User: How can a nanobody grip a surface that mixes greasy aromatic rings with charged carboxylates, covering the rings without leaving the charges stranded? My target is a methyltransferase from Pseudomonadota.

Target: MSERIEHFDRLYRDDADPWQVEASWYERRKRALVLAALPRERYRHAFEPGCGNGAMTRQLAQRCDTLLAADFSAEAVAIARETLATSPHVQVERLHLPEQWPAPGAAQFDLILVSELAYYLDDADLACFISHCVDSLNPAGDLVLCHWRHPFDDRRHDVESMYRRFDRAKALSATIHHIETDFQLGVWQRSASL

Starting nanobody: EVQLVESGGGLVQPGGSLRLSCAASGRLFRILAVGWYRQAPGKGRELVAGIFIPGGSIGYADSVKGRFTISRDNAKNTLYLQMNSLRPEDTAVYYCAFLLGLGAGGSSGSKDYWGQGTLVTVSS

This is the structural model for those sequences.
């Protein structure tokens, strides 16, 4: 049996497996770097597409007045809803993106955080996704990306090339580039006008 | 589906050497860690050697340090365990394991995959 929940619980309960301890540290360190890279201490409305099990969501929730978290996996959404059960300002939704983008075309978020998602999208969907990010960010809102850099089978884009597409979006200005061997973190700010 | 196939086990004399191989196939998402575990008769499964891919750190159980070497061939998705100076207490079924970051859709979860195991017997 190999369920994500069962494996994940084993990781946090076992204290004798150095391999699992290293994996936990890697994830905790990466989340801490993302949170530290957020330019504002507090956001009014945030969107986290691809929230997974809610590990980042739980920490991000402490920095947001309201937070929309989404994943296309029903299993991930169920886990994330349980993780965030005591956080009434967090909504967890099952969304297929970019098709089911929340309130498309309306500026509404001052933060969008995209982790481990965008490199799955084909060229057309990625273009649509970037357009939605720009259109739904408030003026001067922040867009944050954090993605694993090593190749894998379902990856449609290498991370550096994908981030350059965000760099080329005319309404976005890059403010942070953090590149490590294993992951890349980027922050952009939406212009005050279109 | 991800499949792991171990090979290289067998019967060997104390002081001898064996090289285990683990061939991985299928859709290998983000590989976070790879390793060899073993289970001796009547005992629990223990980590023998592992590579944590972020940062590239390598770890060994104290009982095998200096005798075993883990390595991988990324191009072939193959994990190896070179076992030298084998002792009777190394007798076990050896399992290959891959820890993959899963979530086609950005999930931050992970899942371990295991091979069927290969028997190593160290006996005079």
């Amino acid at each position: 049996m190999s369920e994500r929940i069962e494996h994940f619980d084993r990781l946090y309960r076992d204290d004798a497996d150095p391999w699992q301890v290293e994996a936990s540290w890697y994830e905790r360190r990466k989340r801490a770097l993302v949170l530290a890279a957020l330019p504002r201490e507090r956001y009014r409305h945030a969107f986290e597409p691809g929230c997974g099990n809610g590990a980042m969501t739980r920490q991000l929730a402490q920095r947001c007045d309201t937070l929309l978290a989404a994943d296309f996996s029903a299993e991930a959404v169920a886990i994330a809803r349980e993780t965030l059960a005591t956080s009434p300002h967090v909504q967890v939704e099952r969304l297929h993106l970019p098709e089911q983008w929340p309130a498309p075309g309306a500026a509404q978020f001052d933060l969008i955080l995209v982790s481990e998602l965008a490199y799955y999208l084909d060229d057309a969907d990625l273009a649509c996704f970037i357009s939605h990010c720009v259109d739904s960010l408030n003026p001067a809102g922040d867009l944050v990306l954090c993605h694993w850099r090593h190749p894998f089978d379902d990856r449609r884009h290498d991370v550096e090339s994908m981030y350059r597409r965000f760099d080329r979006a005319k309404a976005l200005s890059a403010t942070i580039h953090h590149i490590e061997t294993d992951f890349q973190l980027g922050v952009w700010q939406r212009s005050a006008s279109l | 589906e991800v499949q792991l196939v171990e090979s290289g086990g067998g019967l060997v004399q104390p002081g001898g050497s064996l090289r285990l191989s683990c061939a991985a196939s299928g859709r290998l998402f983000r590989i976070l860690a790879v390793g060899w575990y073993r289970q001796a008769p009547g005992k629990g499964r223990e980590l023998v050697a592992g590579i944590f891919i972020p940062g590239g750190s390598i770890g060994y159980a104290d009982s095998v340090k200096g005798r075993f070497t883990i390595s991988r061939d990324n191009a072939k998705n193959t994990l190896y365990l070179q076992m030298n100076s084998l002792r009777p207490e190394d007798t076990a079924v050896y399992y290959c394991a891959f820890l993959l970051g899963l979530g086609a859709g950005g999930s931050s979860g992970s899942k371990d995959y295991w091979g069927q195991g290969t028997l190593v017997t160290v006996s005079s």

Expert: It needs to match shape and polarity together. Every structure and outcome here is computed, with designs judged at their predicted interface, and none is measured. Numbering runs sequentially along each chain, without an antibody scheme. Substituted residues are the binder's, and the partners they touch are the target's.

User: What about G26E, I31K and D112G?

Expert: Gly26 grazes Asp153, Ile31 grazes Trp148, and Asp112 forms a salt bridge with Arg10. The calculation strongly disfavors this candidate, which has no reliable docking. Losing the bridge or adding charge beside Asp153 or Trp148 could be responsible.

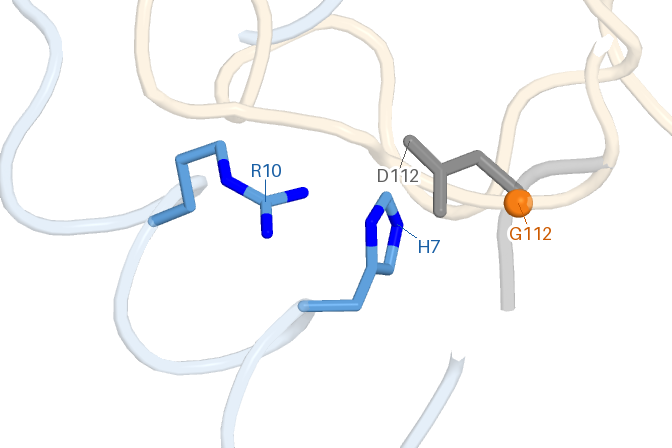
D112G near target His7 and Arg10, with the old side chain gray, the new one orange and target residues blue. Dashes in these pictures mark polar contacts in a single prediction; the discussion ignores those that don't recur across predictions.

User: And L32M, G105R and D112Y?

Expert: Leu32 rests on Trp148, Gly105 skims Gly50, Asp71 and Glu116, and Asp112 pairs with Arg10. This set is favored and becomes the current lead. In a shifted pose, Met32 also reaches Ala23 and Tyr26, Arg105 brushes Phe72, and Tyr112 packs on Trp19 while hydrogen-bonding to Asp17. Broader aromatic coverage may outweigh the lost bridge.

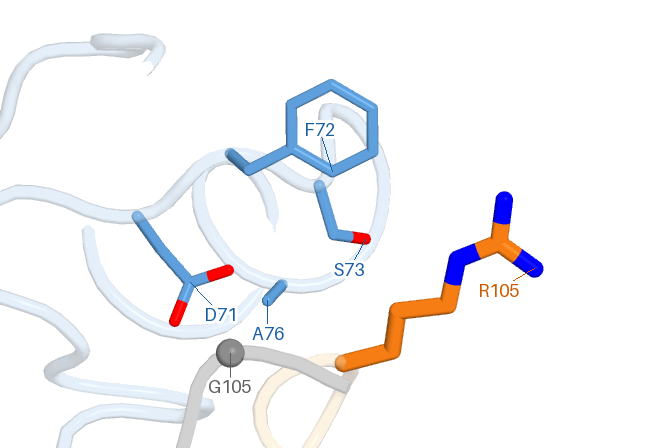
G105R with target Asp71, Phe72, Ser73 and Ala76.

User: How do R30M and L100V fare?

Expert: Arg30 bridges to Glu27 and Glu116 and lies against Trp148 and Phe152, but is close to the target's Lys30. Leu100 has no steady partner. The calculation is indifferent, so neither is kept. Met30 retains the aromatic packing, and relief from repulsion perhaps offsets the lost bridges.

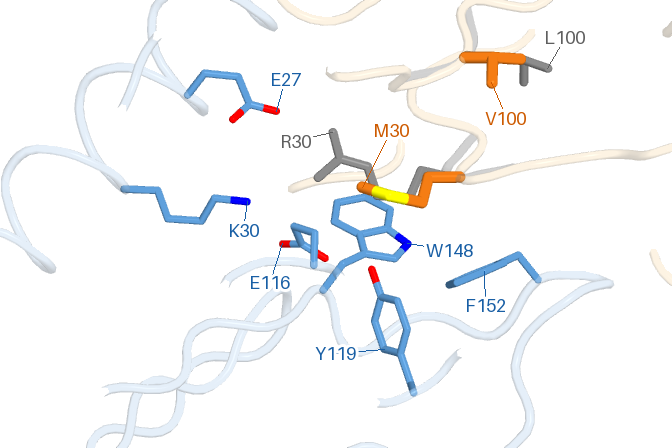
R30M and L100V with target Glu27, Lys30, Glu116, Trp148 and Phe152.

User: Suppose R30M comes with L28F and L102N?

Expert: Arg30 has those same partners, Leu28 skims Phe152 and Asp153, and Leu102 has no lasting contact. The calculation favors the trio, making it the current lead. Met30 packs on Trp148, Phe28 still only skims, and Asn102 approaches Glu27. The pose shifts and binder Tyr37 regains a hydrogen bond to Asp17, so the benefit may be indirect.

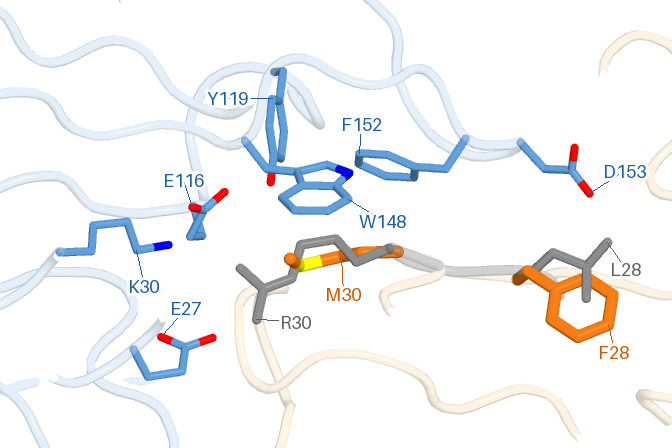
R30M and L28F with target Glu27, Trp148, Phe152 and Asp153.

User: What happens with R105L and G106P?

Expert: Arg105 now packs on Phe72 and Tyr120, while Gly106 brushes the stretch from Asp71 to Ala76. The pair is disfavored. Pro106 meets Glu75, but Leu105 hardly reaches Tyr120. Leucine may be too short, or proline too rigid.

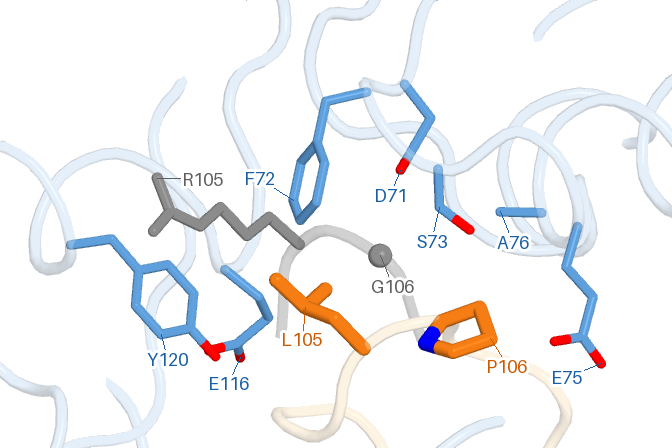
G106P and R105L with target Phe72, Glu75 and Tyr120.

User: G56S with F98V?

Expert: Neither old residue holds a steady contact. The candidate is favored and takes over as the current lead. Ser56 stays free and Val98 just grazes Trp19, but the backbones of binder Phe28 and Arg105 gain hydrogen bonds to Asp153 and Tyr120. The loops may simply settle better.

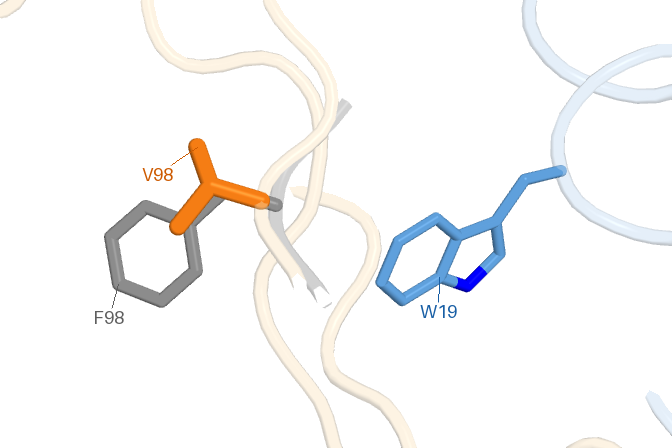
F98V beside target Trp19.

User: What of G35I and G106H?

Expert: Gly35 barely meets Trp19, and Gly106 skims Phe72 and Ser73. The calculation disfavors them. Ile35 packs on Trp19, but His106 finds no partner and binder Phe28 loses its bonds to Asp153. Added bulk may displace the loops.

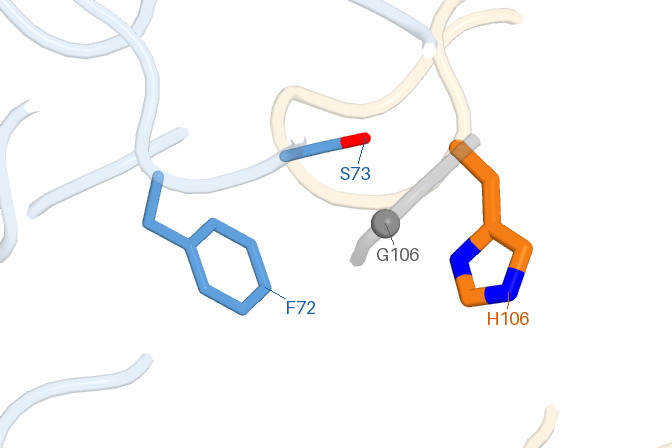
G106H near target Phe72 and Ser73.

User: And G35W, I53Y and A97I?

Expert: Gly35 lies near Trp19, Ala97 packs on it, and Ile53 sits against Trp148 and His150. These are heavily disfavored, with no dependable pose. All three enlarge side chains beside target rings, which suggests crowding.

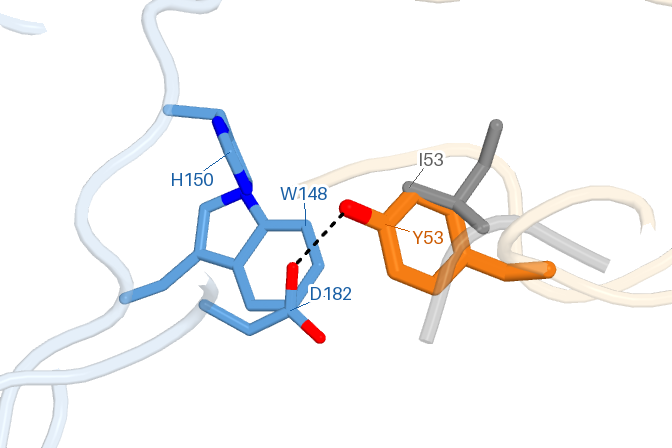
I53Y with target Trp148, His150 and Asp182.

User: How about G55E, G59I and L99I?

Expert: The Gly55 backbone hydrogen-bonds to Asp182, Gly59 grazes Ile5 and Phe8, and Leu99 packs on Trp19. The calculation strongly disfavors the set and cannot place it confidently. Glutamate might repel Asp182, or either isoleucine might fit poorly.

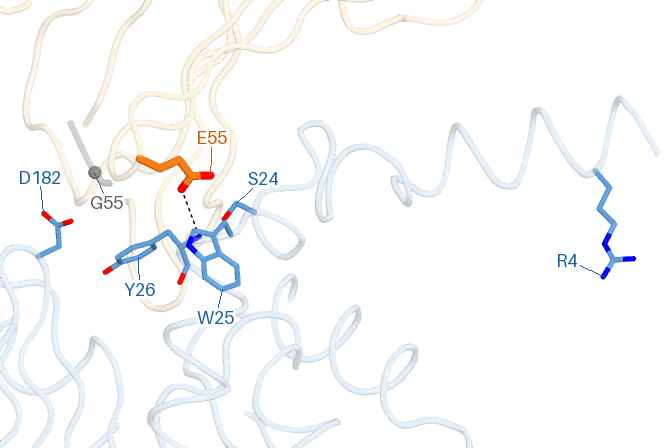
G55E with target Arg4, Tyr26 and Asp182.

User: What do F28N and A33F do?

Expert: Phe28 holds Asp153 through its backbone, and Ala33 touches Trp19. This candidate is disfavored. Asn28 bonds to the Asp153 backbone and Phe33 packs on Trp19, but binder Ala97 loses Trp19 and binder Tyr37 loses Asp17. The new ring may push its neighbors away.

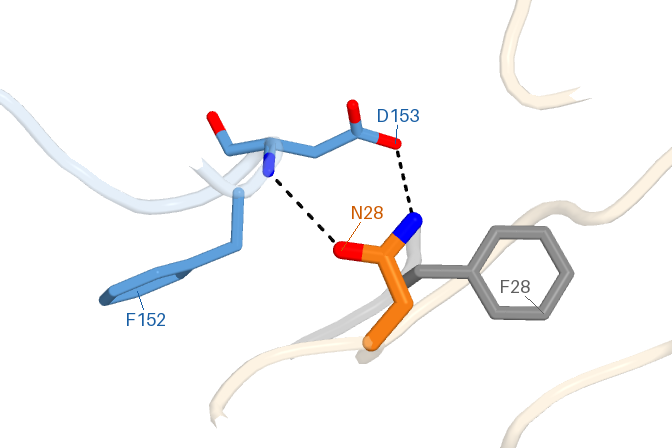
F28N with target Phe152 and Asp153.

User: F52L, G55K and S56I?

Expert: Phe52 covers Glu22 and Ala23, Gly55 bonds to Asp182, and Ser56 is free. The calculation disfavors the combination. Lys55 keeps the backbone bond and Ile56 grazes Glu3 and Arg4, but Leu52 covers only Glu22. Reduced packing may contribute, as may a pose shift that separates binder Phe28 from Asp153.

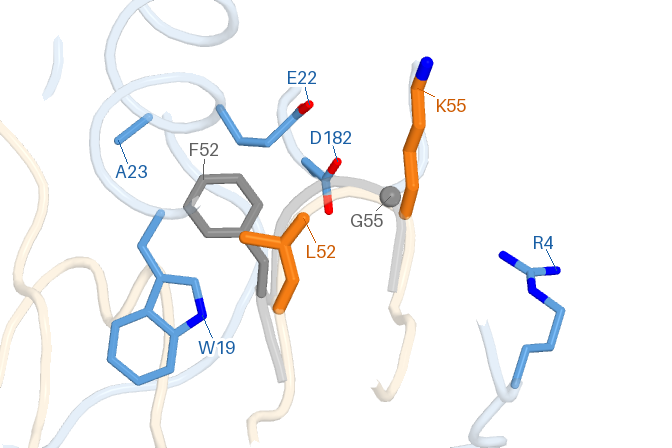
F52L and G55K with target Glu22, Ala23 and Asp182.

User: What about G109S and S110G?

Expert: Gly109 lightly touches Asn53, and Ser110 lightly touches Gln20. The swap is favored and gives the current lead. Neither new residue grips the target, though the pose shifts and binder Met30 regains Phe152. The local contacts do not explain the gain.

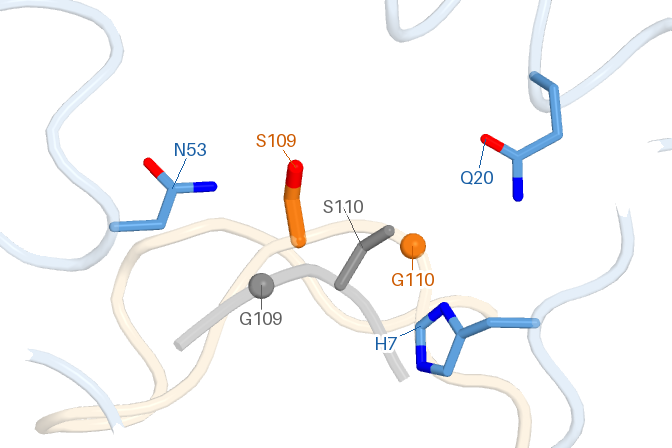
S110G and G109S with target His7, Gln20 and Asn53.

User: And G35V, P54N and L99M?

Expert: Gly35 and Leu99 border Trp19, while Pro54 packs on Tyr26 and Trp148. Together these are strongly disfavored, and no trustworthy pose emerges. Asparagine would replace a rigid nonpolar ring with a polar group, though disturbance around Trp19 is also plausible.

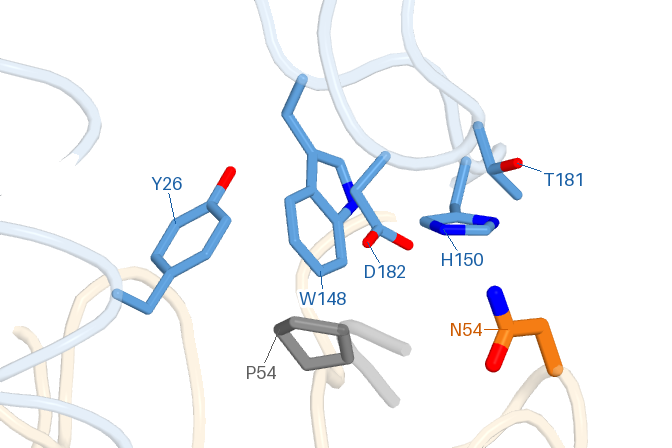
P54N with target Tyr26, Trp148 and His150.

User: How do R27K, A104V and G106D compare?

Expert: Arg27 forms a salt bridge with Asp154, Ala104 grazes Tyr120, and Gly106 skims Phe72 and Ser73. The calculation disfavors this candidate. Lys27 keeps the bridge and Val104 packs on Gly50, Phe72 and Leu117, but Asp106 has no partner and binder Tyr112 loses a hydrogen bond to Gln20. Every replacement of Gly106 so far is in a disfavored set, hinting that its flexibility matters.

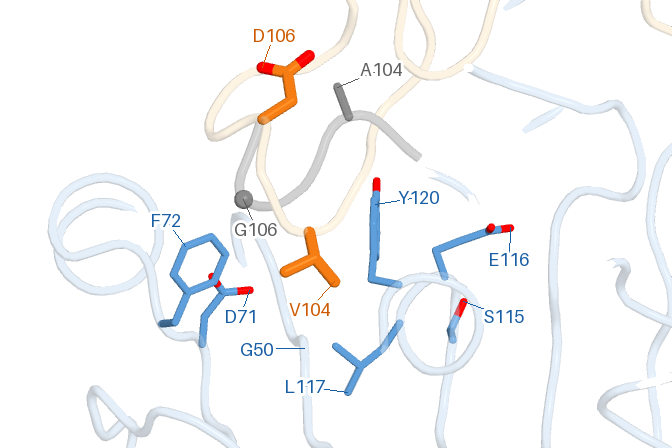
A104V and G106D with target Gly50, Phe72, Leu117 and Tyr120.

User: L100V with N102T?

Expert: Leu100 has no steady contact, and Asn102 now hydrogen-bonds to Glu27. Favored by the calculation, the pair becomes the current lead. Thr102 keeps that bond and Val100 stays free. Branched side chains might steady the loop, but the contacts show no clear cause.

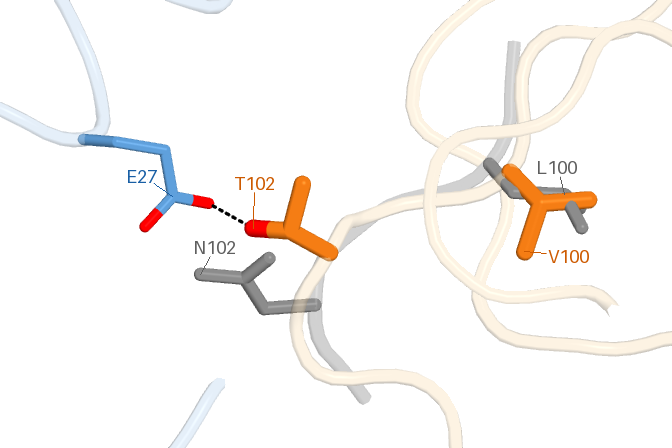
N102T and L100V with target Glu27.

User: What about F29R, I31E and T102N?

Expert: Phe29 brushes Phe152, Ile31 brushes Trp148, and Thr102 bonds to Glu27. The set is sharply disfavored and lacks a credible pose. Asn102 served in earlier leads, so suspicion falls on the two charges placed in CDR1 beside target rings.

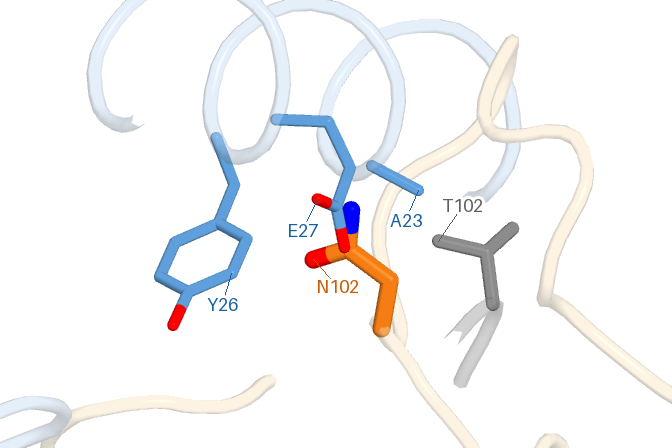
T102N with target Ala23, Tyr26 and Glu27.

User: And M30R, I58T and R105G?

Expert: Met30 packs on Trp148 and Phe152, Ile58 packs on Ile5 and pairs backbones with Glu6, and Arg105 holds Phe72 and Tyr120. The calculation strongly disfavors these. In a shifted pose, Arg30 restores its salt bridges, again near target Lys30, while Thr58 lets go and Gly105 makes only glancing contacts. Exchanging arginine and methionine at 30 looked roughly neutral earlier, so the two lost anchors are likelier causes.

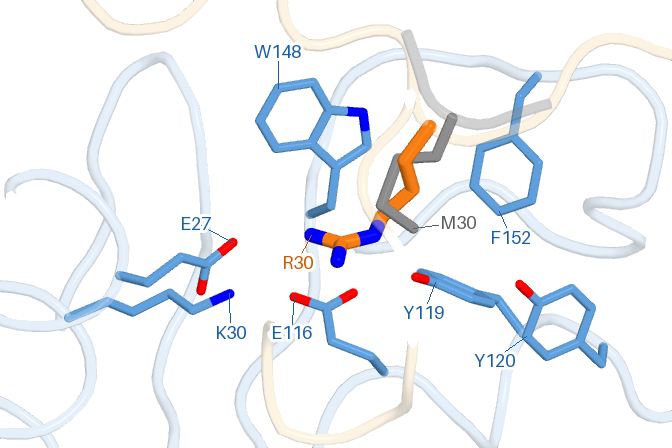
M30R with target Glu27, Lys30, Glu116, Trp148 and Phe152.

User: Which design comes out best, and what does this target want?

Expert: The lead that gained L100V and N102T is best, strongly favored over the start and with a confidently predicted interface.

Final nanobody: EVQLVESGGGLVQPGGSLRLSCAASGRFFMIMAVGWYRQAPGKGRELVAGIFIPGSSIGYADSVKGRFTISRDNAKNTLYLQMNSLRPEDTAVYYCAVLVGTGARGSSSGKYYWGQGTLVTVSS

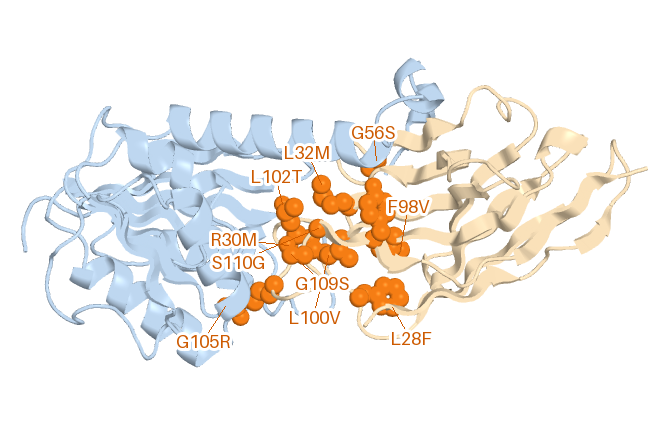
The final complex, with the target pale blue, the binder pale orange and side chains that differ from the start as orange spheres.

The predictions favor nonpolar cover for two aromatic patches. Target Trp19 is surrounded by binder Ala33, Tyr37, Leu47, Ala97, Leu99 and Tyr112, with both tyrosines also hydrogen-bonding to Asp17. Target Trp148 and its neighbors take Met30, Met32, Ile53 and Pro54. Elsewhere, binder Phe52 covers Glu22 and Ala23, Ile58 rests on Ile5, and the long Arg105 lies against Phe72 and Tyr120.

Around these patches, the predictions favor specific polar pairings from binder to target: Arg27 to Asp154, Thr102 to Glu27, and backbone bonds from positions 28, 55 and 58 to Asp153, Asp182 and Glu6.

They argue against extra bulk at binder positions 33, 35 and 97, charges at 29 and 31, replacing Leu99 or Gly106, and shortening Arg105. Because substitutions always come in groups here, each of these positional preferences is an inference.